# Designing a minibinder for a Bradyrhizobium CAAX protease-like protein

The surface this binder covers is mostly helical: a stretch of aliphatic side chains, aromatic rings and glycines, with a few polar and charged groups among them. It belongs to a Bradyrhizobium protein annotated as a CAAX prenyl protease 2/Lysostaphin resistance protein A-like domain-containing protein, and the sequence shown may be one domain of it.

Target sequence: MLVWLIGGCIAGPVTEEFIVRGFLFRGWSESSLGPIGAIFLTSAVWALYHTQYDWFGRAIIFAFGLVLGHLRWTSKSTWTTVVAHSACNTFILFTLGRYI

The binder has 91 residues and meets this surface with two helices and the loop between them.

Starting design: MAKILRKEIKKLEKKMMKRLVKIFKLIGKAAKLNAEMDPGPGSPEEVEEYREVLVELLYEHQKFMTQMRILRDLEEMLEEEEEEEEEEEEA

Here is the predicted structure of the unmutated complex.
Amino acid sequence: MLVWLIGGCIAGPVTEEFIVRGFLFRGWSESSLGPIGAIFLTSAVWALYHTQYDWFGRAIIFAFGLVLGHLRWTSKSTWTTVVAHSACNTFILFTLGRYI
Amino acid sequence: MAKILRKEIKKLEKKMMKRLVKIFKLIGKAAKLNAEMDPGPGSPEEVEEYREVLVELLYEHQKFMTQMRILRDLEEMLEEEEEEEEEEEEA
Repeated sequence: MLVWLIGGCIAGPVTEEFIVRGFLFRGWSESSLGPIGAIFLTSAVWALYHTQYDWFGRAIIFAFGLVLGHLRWTSKSTWTTVVAHSACNTFILFTLGRYI
Repeated sequence: MAKILRKEIKKLEKKMMKRLVKIFKLIGKAAKLNAEMDPGPGSPEEVEEYREVLVELLYEHQKFMTQMRILRDLEEMLEEEEEEEEEEEEA
């Protein structure tokens, strides 16, 4: 349980958001894609990265990525997406089990 | 069989905790750089330093995620073994 909580609910979300929203969104949102294109592209990359899930699971991840991307764009803060992602993973851990 | 699984799970958890220490050190570096850049785009030098840290962090993250999948599989196997043992005892 301890590694799942620390790794899956803290280290993972922090790492993933620093890469996806802290770096990729930051770069792509200033490209010709714009912020909206960056939200979709980061969400797509993020969802496809979860190869352990079926298409239904990846669709959920894609939808969550859209929410996190929107939050990053409107708040201009990577920390807000870290908190949201961590809370969601914590909820998943305690309701659906060790699902990442 | 359940005893063997518990031993393997504990061994993997120890390796995962060691990796988490390394990951948190990298997160600390990334967080510092991110705070220096947000809310803006960052200077070219800041972005390059951030990218260098993130490359190493991504590598460690990938390794940790693989360990988590293995851990999940081992834990599921242990749960199945304990259920079978309980069923045999009840019979």

Every structure and binding outcome here comes from computation, and none has been measured. Each step edits the incumbent, meaning the best binder so far, and is judged against it.

## Step 1: Met1→Gly

Met1, at the binder's N-terminus, has no steady contact with the target. How would Met1→Gly change the interaction?

Prediction: It would strengthen it. Gly1 makes no steady contact either, so the contacts do not explain the gain. The edit is carried forward.

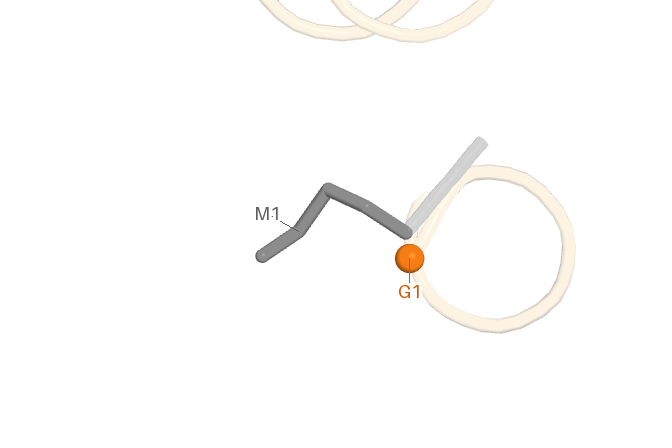
Met1→Gly, with the old side chain gray and the new orange; target residues, blue in close-ups, are too distant to appear here. These views use one predicted model apiece and draw its polar contacts as dashes; a bond that most other predictions lack is treated as absent in the text.

## Step 2: Leu57→Tyr and Glu75→Lys

On binder helix 2, Leu57 rests against target Thr15, while Glu75 hydrogen-bonds to target Trp4 and forms a salt bridge with target Arg98. Are these edits expected to increase affinity?

Prediction: No; a large decrease is expected. The binder can no longer be placed reliably on the target. Lysine may repel target Arg98, and tyrosine may be too bulky for its site, but their effects cannot be separated. The incumbent stays.

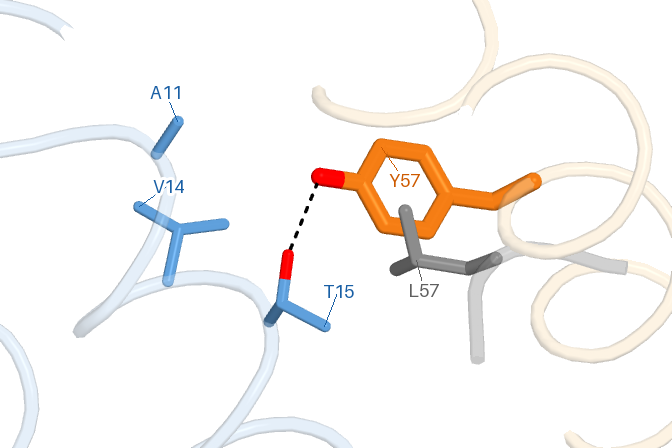
Leu57→Tyr, with target Ala11, Val14 and Thr15.

## Step 3: Met37→Arg and Glu79→Arg

Met37, at the end of helix 1, lies against target Arg26, and Glu79 on helix 2 pairs with target Arg98. Does the binder bind better with arginine at both positions?

Prediction: No, about the same. Binder Arg37 puts a like charge near target Arg26, and Arg79 has no steady partner. Binder Ile27 and Asp38 lose contacts, while His61 and Met68 gain target Gly12 and Ile100, respectively. These shifts may offset one another. Neither edit is kept.

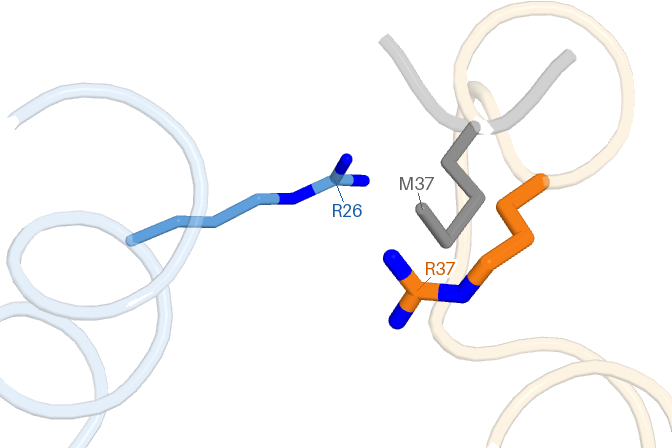
Met37→Arg beside target Arg26, with the old binder laid onto the new pose.

## Step 4: Asn34→Asp and Tyr50→Leu

Asn34 on helix 1 hydrogen-bonds to target Arg26 and Thr78. Tyr50 on helix 2 covers target Phe18, Gly22 and Phe23 and hydrogen-bonds to the backbone of that Phe18. How would these edits change engagement with the target?

Prediction: They strengthen it. Asp34 forms a salt bridge with target Arg26 and touches target Phe18, while Leu50 keeps only target Phe23. Upgrading a neutral hydrogen bond to a charge pair is a plausible reason, though neither edit is tested alone. Both are carried forward.

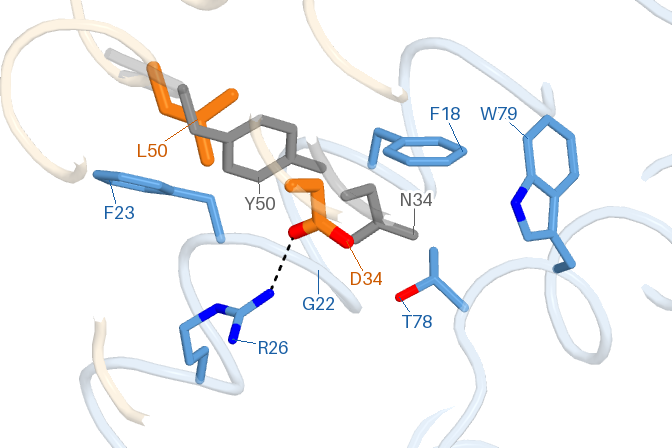
Asn34→Asp and Tyr50→Leu, with target Phe18, Gly22, Phe23, Arg26, Thr78 and Trp79.

## Step 5: Ala31→Leu and Val47→Phe

Ala31 on helix 1 touches target Phe18, and Val47 on helix 2 touches target Phe23. Do these edits weaken or strengthen the binder's grip?

Prediction: They weaken it. Leu31 reaches target Trp79 as well as Phe18, and Phe47 stays on target Phe23. Some contacts appear elsewhere, but binder Met37 leaves target Arg26 and binder Arg51 leaves target Phe23. The added bulk may displace neighbours that already fit. The incumbent stands.

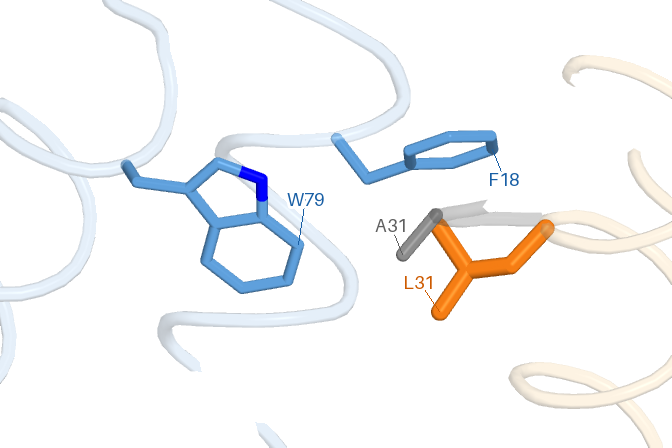
Ala31→Leu, with target Phe18 and Trp79.

## Step 6: Arg51→Lys and His61→Met

On helix 2, Arg51 leans on target Phe23. His61 sits among target Thr15, Glu16 and Tyr49, hydrogen-bonding to the glutamate. What is the expected effect of these edits on binding?

Prediction: They are expected to diminish it greatly. Lys51 keeps target Phe23, but Met61 touches only target Ala11 and Thr15, and binder Leu58 and Gln62 lose target Tyr49. Methionine cannot replace histidine's hydrogen bond, which makes it the likelier cause, although the edits are not separated. Both are dropped.

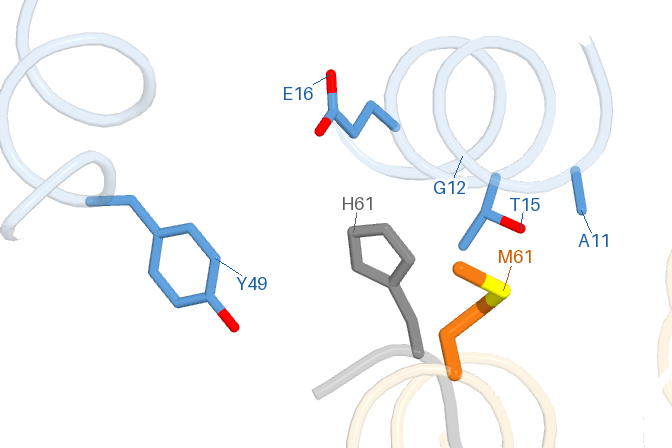
His61→Met, with target Ala11, Gly12, Thr15, Glu16 and Tyr49.

## Step 7: Gln62→Thr and Arg72→Ala

Further along helix 2, binder Gln62 contacts target Tyr49, and binder Arg72 lies against target Trp4 and Tyr99. How would these edits change the interaction?

Prediction: They would strengthen it. Thr62 hydrogen-bonds to target Tyr49, Ala72 still touches target Trp4, and binder Arg69 now meets target Gln52. Shorter side chains may let the helix settle with less loss of flexibility, but the credit belongs to the pair. Both edits join the incumbent.

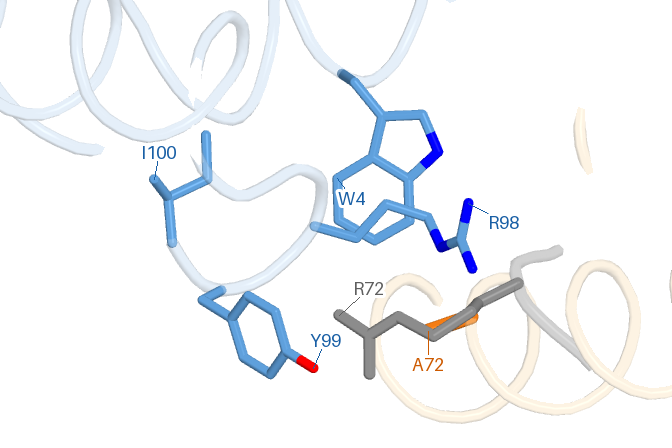
Arg72→Ala, with target Trp4, Arg98, Tyr99 and Ile100.

## Step 8: Val47→Phe and Leu54→Ala

Val47 touches target Phe23, and Leu54, two turns along helix 2, spans target Ile19 and Phe23. Are these edits expected to increase affinity?

Prediction: No; a decrease is expected. Phe47 spreads over target Phe23, Arg26 and Gly27, and binder Asp34 and Asp38 gain polar contacts, but Ala54 no longer reaches target Ile19. A larger neighbour apparently does not make up for the leucine, and may carry its own cost. The incumbent is retained.

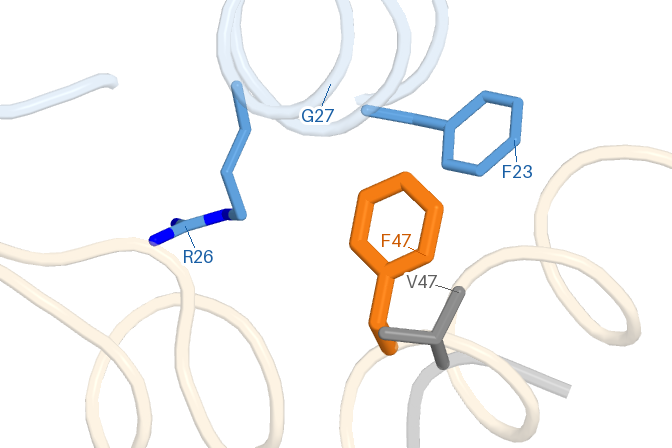
Val47→Phe, with target Phe23, Arg26 and Gly27.

## Step 9: Val47→Phe

The incumbent's Val47 sits against target Phe23. Does the binder bind better with Val47→Phe alone?

Prediction: No, worse. Phe47 keeps that contact, but binder Asp38 loses its salt bridge to target Arg26. All three designs with this ring are predicted to bind less well, so it probably fits poorly here, although the disturbed contacts differ each time. Val47 stays.

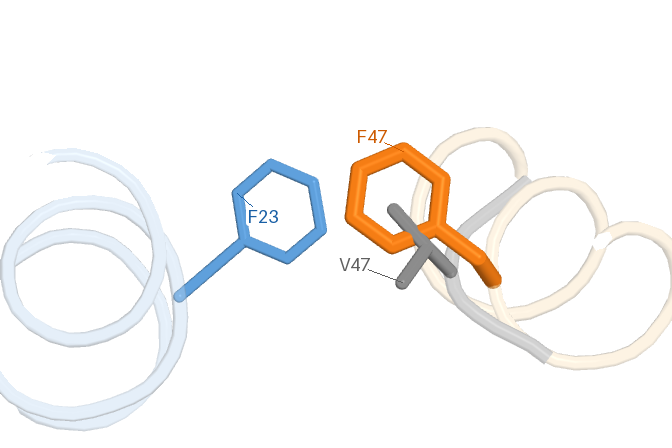
Val47→Phe beside target Phe23.

## Step 10: Leu20→Asn and Glu76→Asp

Leu20 on helix 1 covers target Ile6 and Gly7, while Glu76 on helix 2 only brushes target Arg98. How would these edits change engagement?

Prediction: They weaken it sharply. Asp76 gains a salt bridge with target Arg98, but Asn20 merely grazes target Ile6, Gly7 and Ala11. A polar amide probably suits this nonpolar patch too poorly for the new charge pair to compensate. Neither edit is kept.

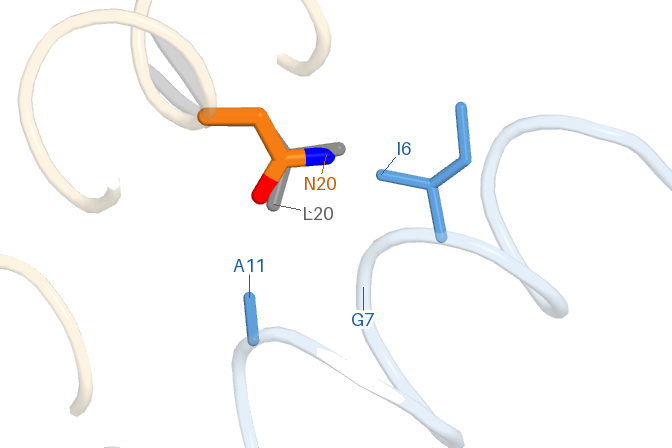
Leu20→Asn, with target Ile6, Gly7 and Ala11.

## Step 11: Glu13→Leu

Glu13 on helix 1 rests against target Val3. Does Glu13→Leu weaken or strengthen the grip?

Prediction: It weakens it. Leu13 still touches target Val3, now joined by binder Phe64, but binder Glu75 loses its hydrogen bond to target Trp4. A small shift in how the helices sit may outweigh the added hydrophobic contact. Glu13 stays.

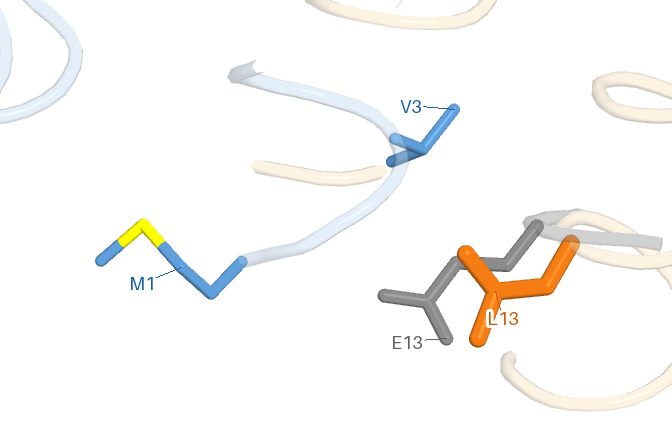
Glu13→Leu, with target Met1 and Val3.

## Step 12: Arg51→Gly and Leu54→Ala

Binder Arg51 and Leu54 both contact target Phe23, and the leucine also reaches target Ile19. What effect should these edits have on binding?

Prediction: They are expected to diminish it. Gly51 hardly reaches target Phe23, and Ala54 keeps that ring but loses target Ile19. Binder Asp34 gains hydrogen bonds, while Glu75 loses its salt bridge to target Arg98. Thinner packing and a helix loosened by glycine could both contribute. The incumbent is unchanged.

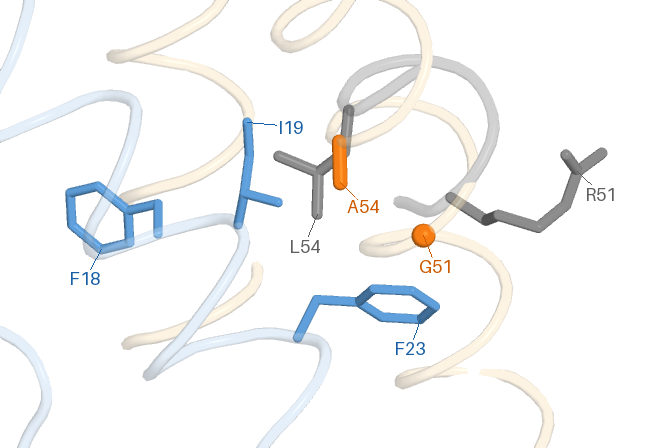
Leu54→Ala and Arg51→Gly, with target Phe18, Ile19 and Phe23.

## Step 13: Ile4→Leu

Ile4, early in helix 1, makes no lasting contact with the target. How would Ile4→Leu change the interaction?

Prediction: It likely wouldn't change it. Leu4 also stays off the interface, where an exchange of similar side chains probably matters little. The edit is not carried forward.

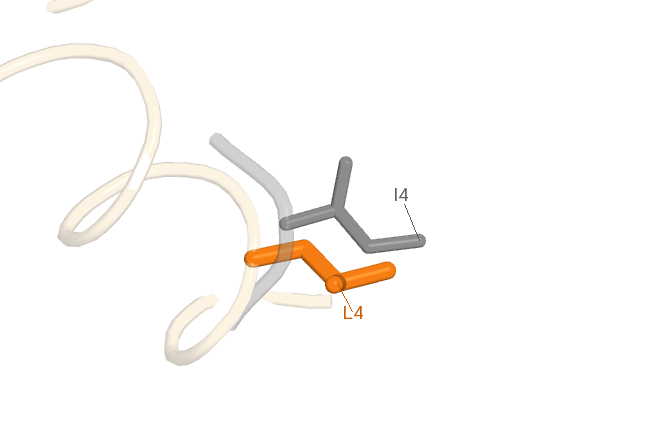
Ile4→Leu, with no target residue near enough to be drawn.

## Step 14: Met37→Leu

Binder Met37 lies along target Arg26. Is Met37→Leu expected to increase affinity?

Prediction: No; no change is expected. Leu37 makes the same contact. Together with the arginine in step 3, this suggests a tolerant position. The incumbent keeps Met37.

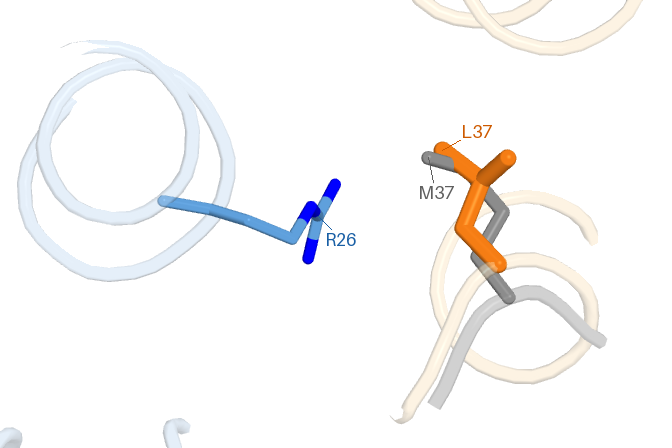
Met37→Leu beside target Arg26.

## Step 15: Glu13→Tyr and Phe24→Met

On helix 1, Glu13 touches target Val3, and Phe24 spans target Ile6, Ile10 and Ala11. Does the binder bind better with these edits?

Prediction: No, much worse. Met24 retains only target Ala11. Tyr13 stays on target Val3, and binder Glu75 loses its hydrogen bond to target Trp4, as in step 11. Removing the broad ring from both isoleucines probably adds to a cost at position 13. Both edits are discarded.

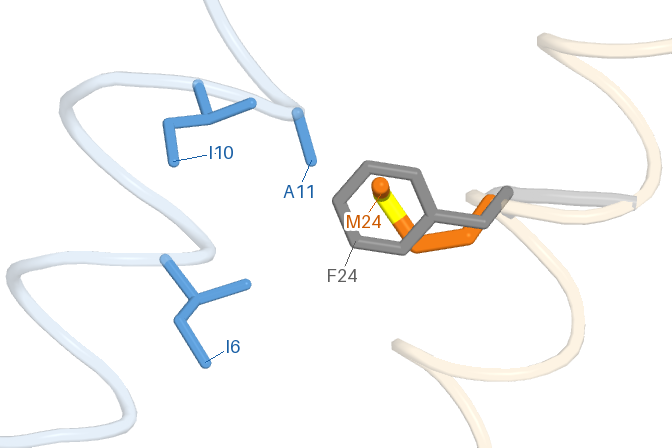
Phe24→Met, with target Ile6, Ile10 and Ala11.

## Step 16: Met17→Gly and Gly40→Asp

Met17 on helix 1 contacts target Val3, and Gly40 in the loop skims target Arg26. How would these edits change engagement?

Prediction: They weaken it. Neither new residue holds a steady contact, and binder Asp38 loses its salt bridge to target Arg26. Lost packing, a less stable helix or a reshaped loop could each be responsible. The incumbent stays.

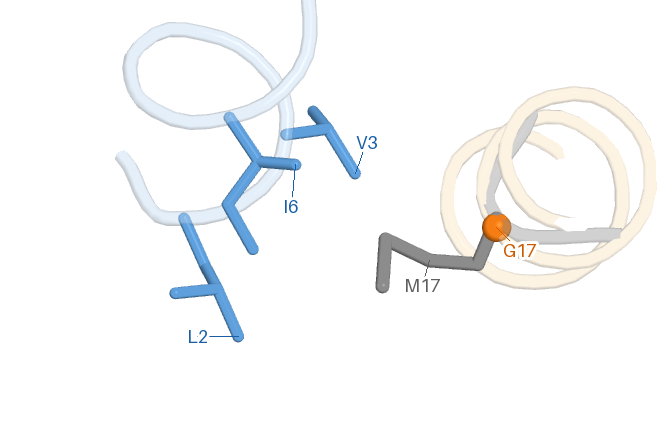
Met17→Gly, with target Leu2, Val3 and Ile6.

## Step 17: Leu20→Phe and Asp38→Ser

Leu20 sits over target Ile6 and Gly7, and the loop's Asp38 forms a salt bridge with target Arg26. Do these edits loosen or tighten the grip?

Prediction: They loosen it. Phe20 keeps the leucine's partners and adds target Val3, while Ser38 scarcely meets target Arg26. The missing salt bridge is a plausible cause, though the larger ring may also cost something. Neither edit is retained.

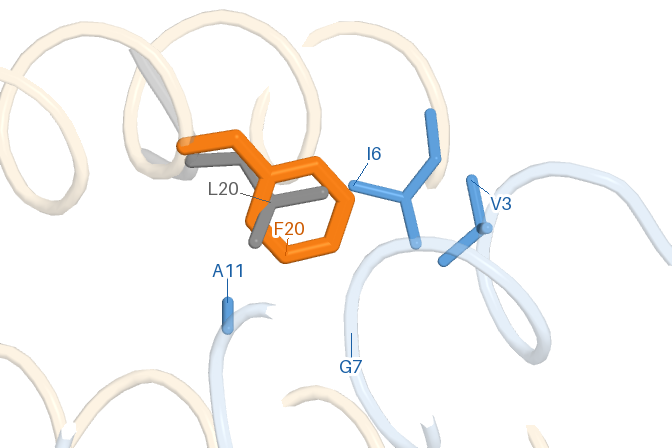
Leu20→Phe, with target Val3, Ile6, Gly7 and Ala11.

## Step 18: Glu13→Asp and Leu20→Pro

Within helix 1, Glu13 meets target Val3, and Leu20 meets target Ile6 and Gly7. What is the expected effect of these edits on binding?

Prediction: They are expected to diminish it severely. No dependable binding arrangement emerges, so the new contacts are unknown. Proline lacks the backbone hydrogen-bond donor a helix needs and probably distorts this one, and aspartate also favors helices less than glutamate does. The incumbent stands.

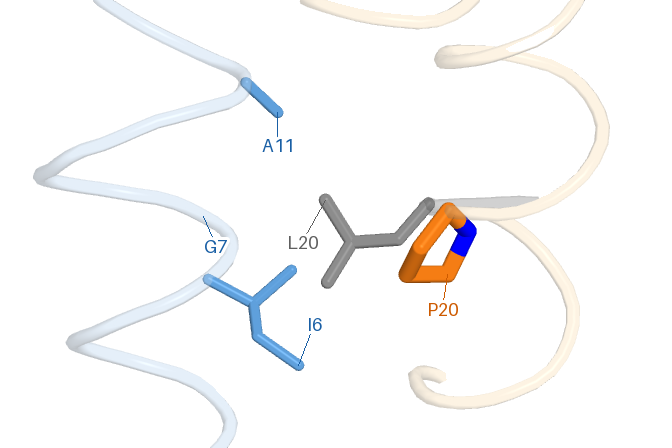
Leu20→Pro, with target Ile6, Gly7 and Ala11.

## Step 19: Pro41→Lys and Met68→Phe

Pro41 in the loop lightly touches target Arg26, and Met68 on helix 2 lies against target Trp4. How would these edits change the interaction?

Prediction: They would weaken it. Lys41 has no steady contact, while Phe68 reaches target Val3, Trp4, Gly7 and Gly8. The contacts alone do not explain the decline; the ring may crowd the target helix, or the loop may need proline's rigidity. Neither edit is kept.

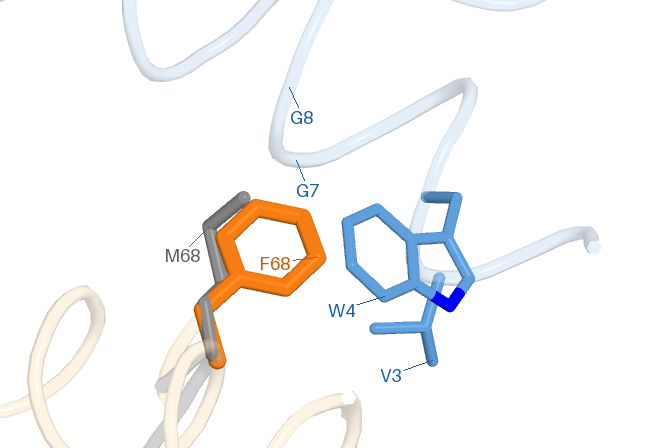
Met68→Phe, with target Val3, Trp4, Gly7 and Gly8.

## The resulting design

The best design is the incumbent from step 7, carrying Met1→Gly, Asn34→Asp, Tyr50→Leu, Gln62→Thr and Arg72→Ala. It is predicted to bind far better than the starting design, and its interface is modelled with confidence.

Final design: GAKILRKEIKKLEKKMMKRLVKIFKLIGKAAKLDAEMDPGPGSPEEVEELREVLVELLYEHTKFMTQMRILADLEEMLEEEEEEEEEEEEA

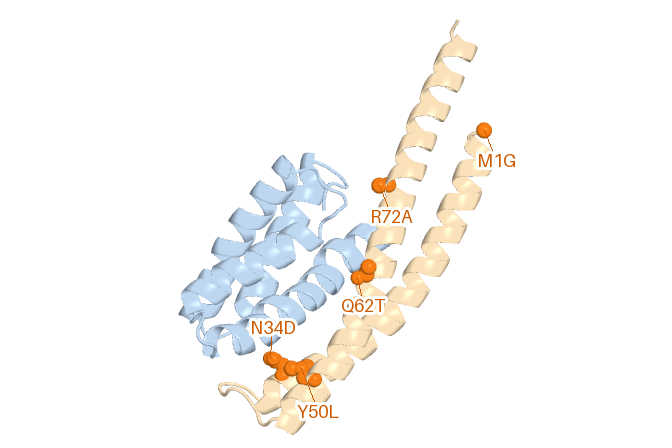
The whole final complex, with the target pale blue, the binder pale orange and side chains that differ from the start as orange spheres.

## What this target wants from a binder

Along helix 1, the predictions favor hydrophobic cover for target Val3, Ile6, Gly7, Ile10 and Ala11, supplied by binder Met17, Leu20 and Phe24. Around target Phe18, Ile19 and Phe23, they favor small to medium nonpolar side chains: binder Ala31, Val47, Leu50 and Leu54. Much of this evidence comes from paired edits, so most single-position preferences are inferences.

The favored polar partners are binder Asp34 and Asp38 for target Arg26, His61 for target Glu16, Thr62 for target Tyr49, and Glu75 for target Trp4 and Arg98. Alanine suffices at binder position 72, and positions 4 and 37 appear tolerant of the replacements tried.

The predictions argue against phenylalanine at binder position 47 and leucine at 13, each unfavorable alone. Less directly, they disfavor asparagine or proline at 20, methionine at 24 or 61, alanine at 54, glycine at helical contact sites, and tyrosine at 57 combined with lysine at 75. Overall, they favor preserving the existing packing and polar pairs over adding bulk to reach more of the target.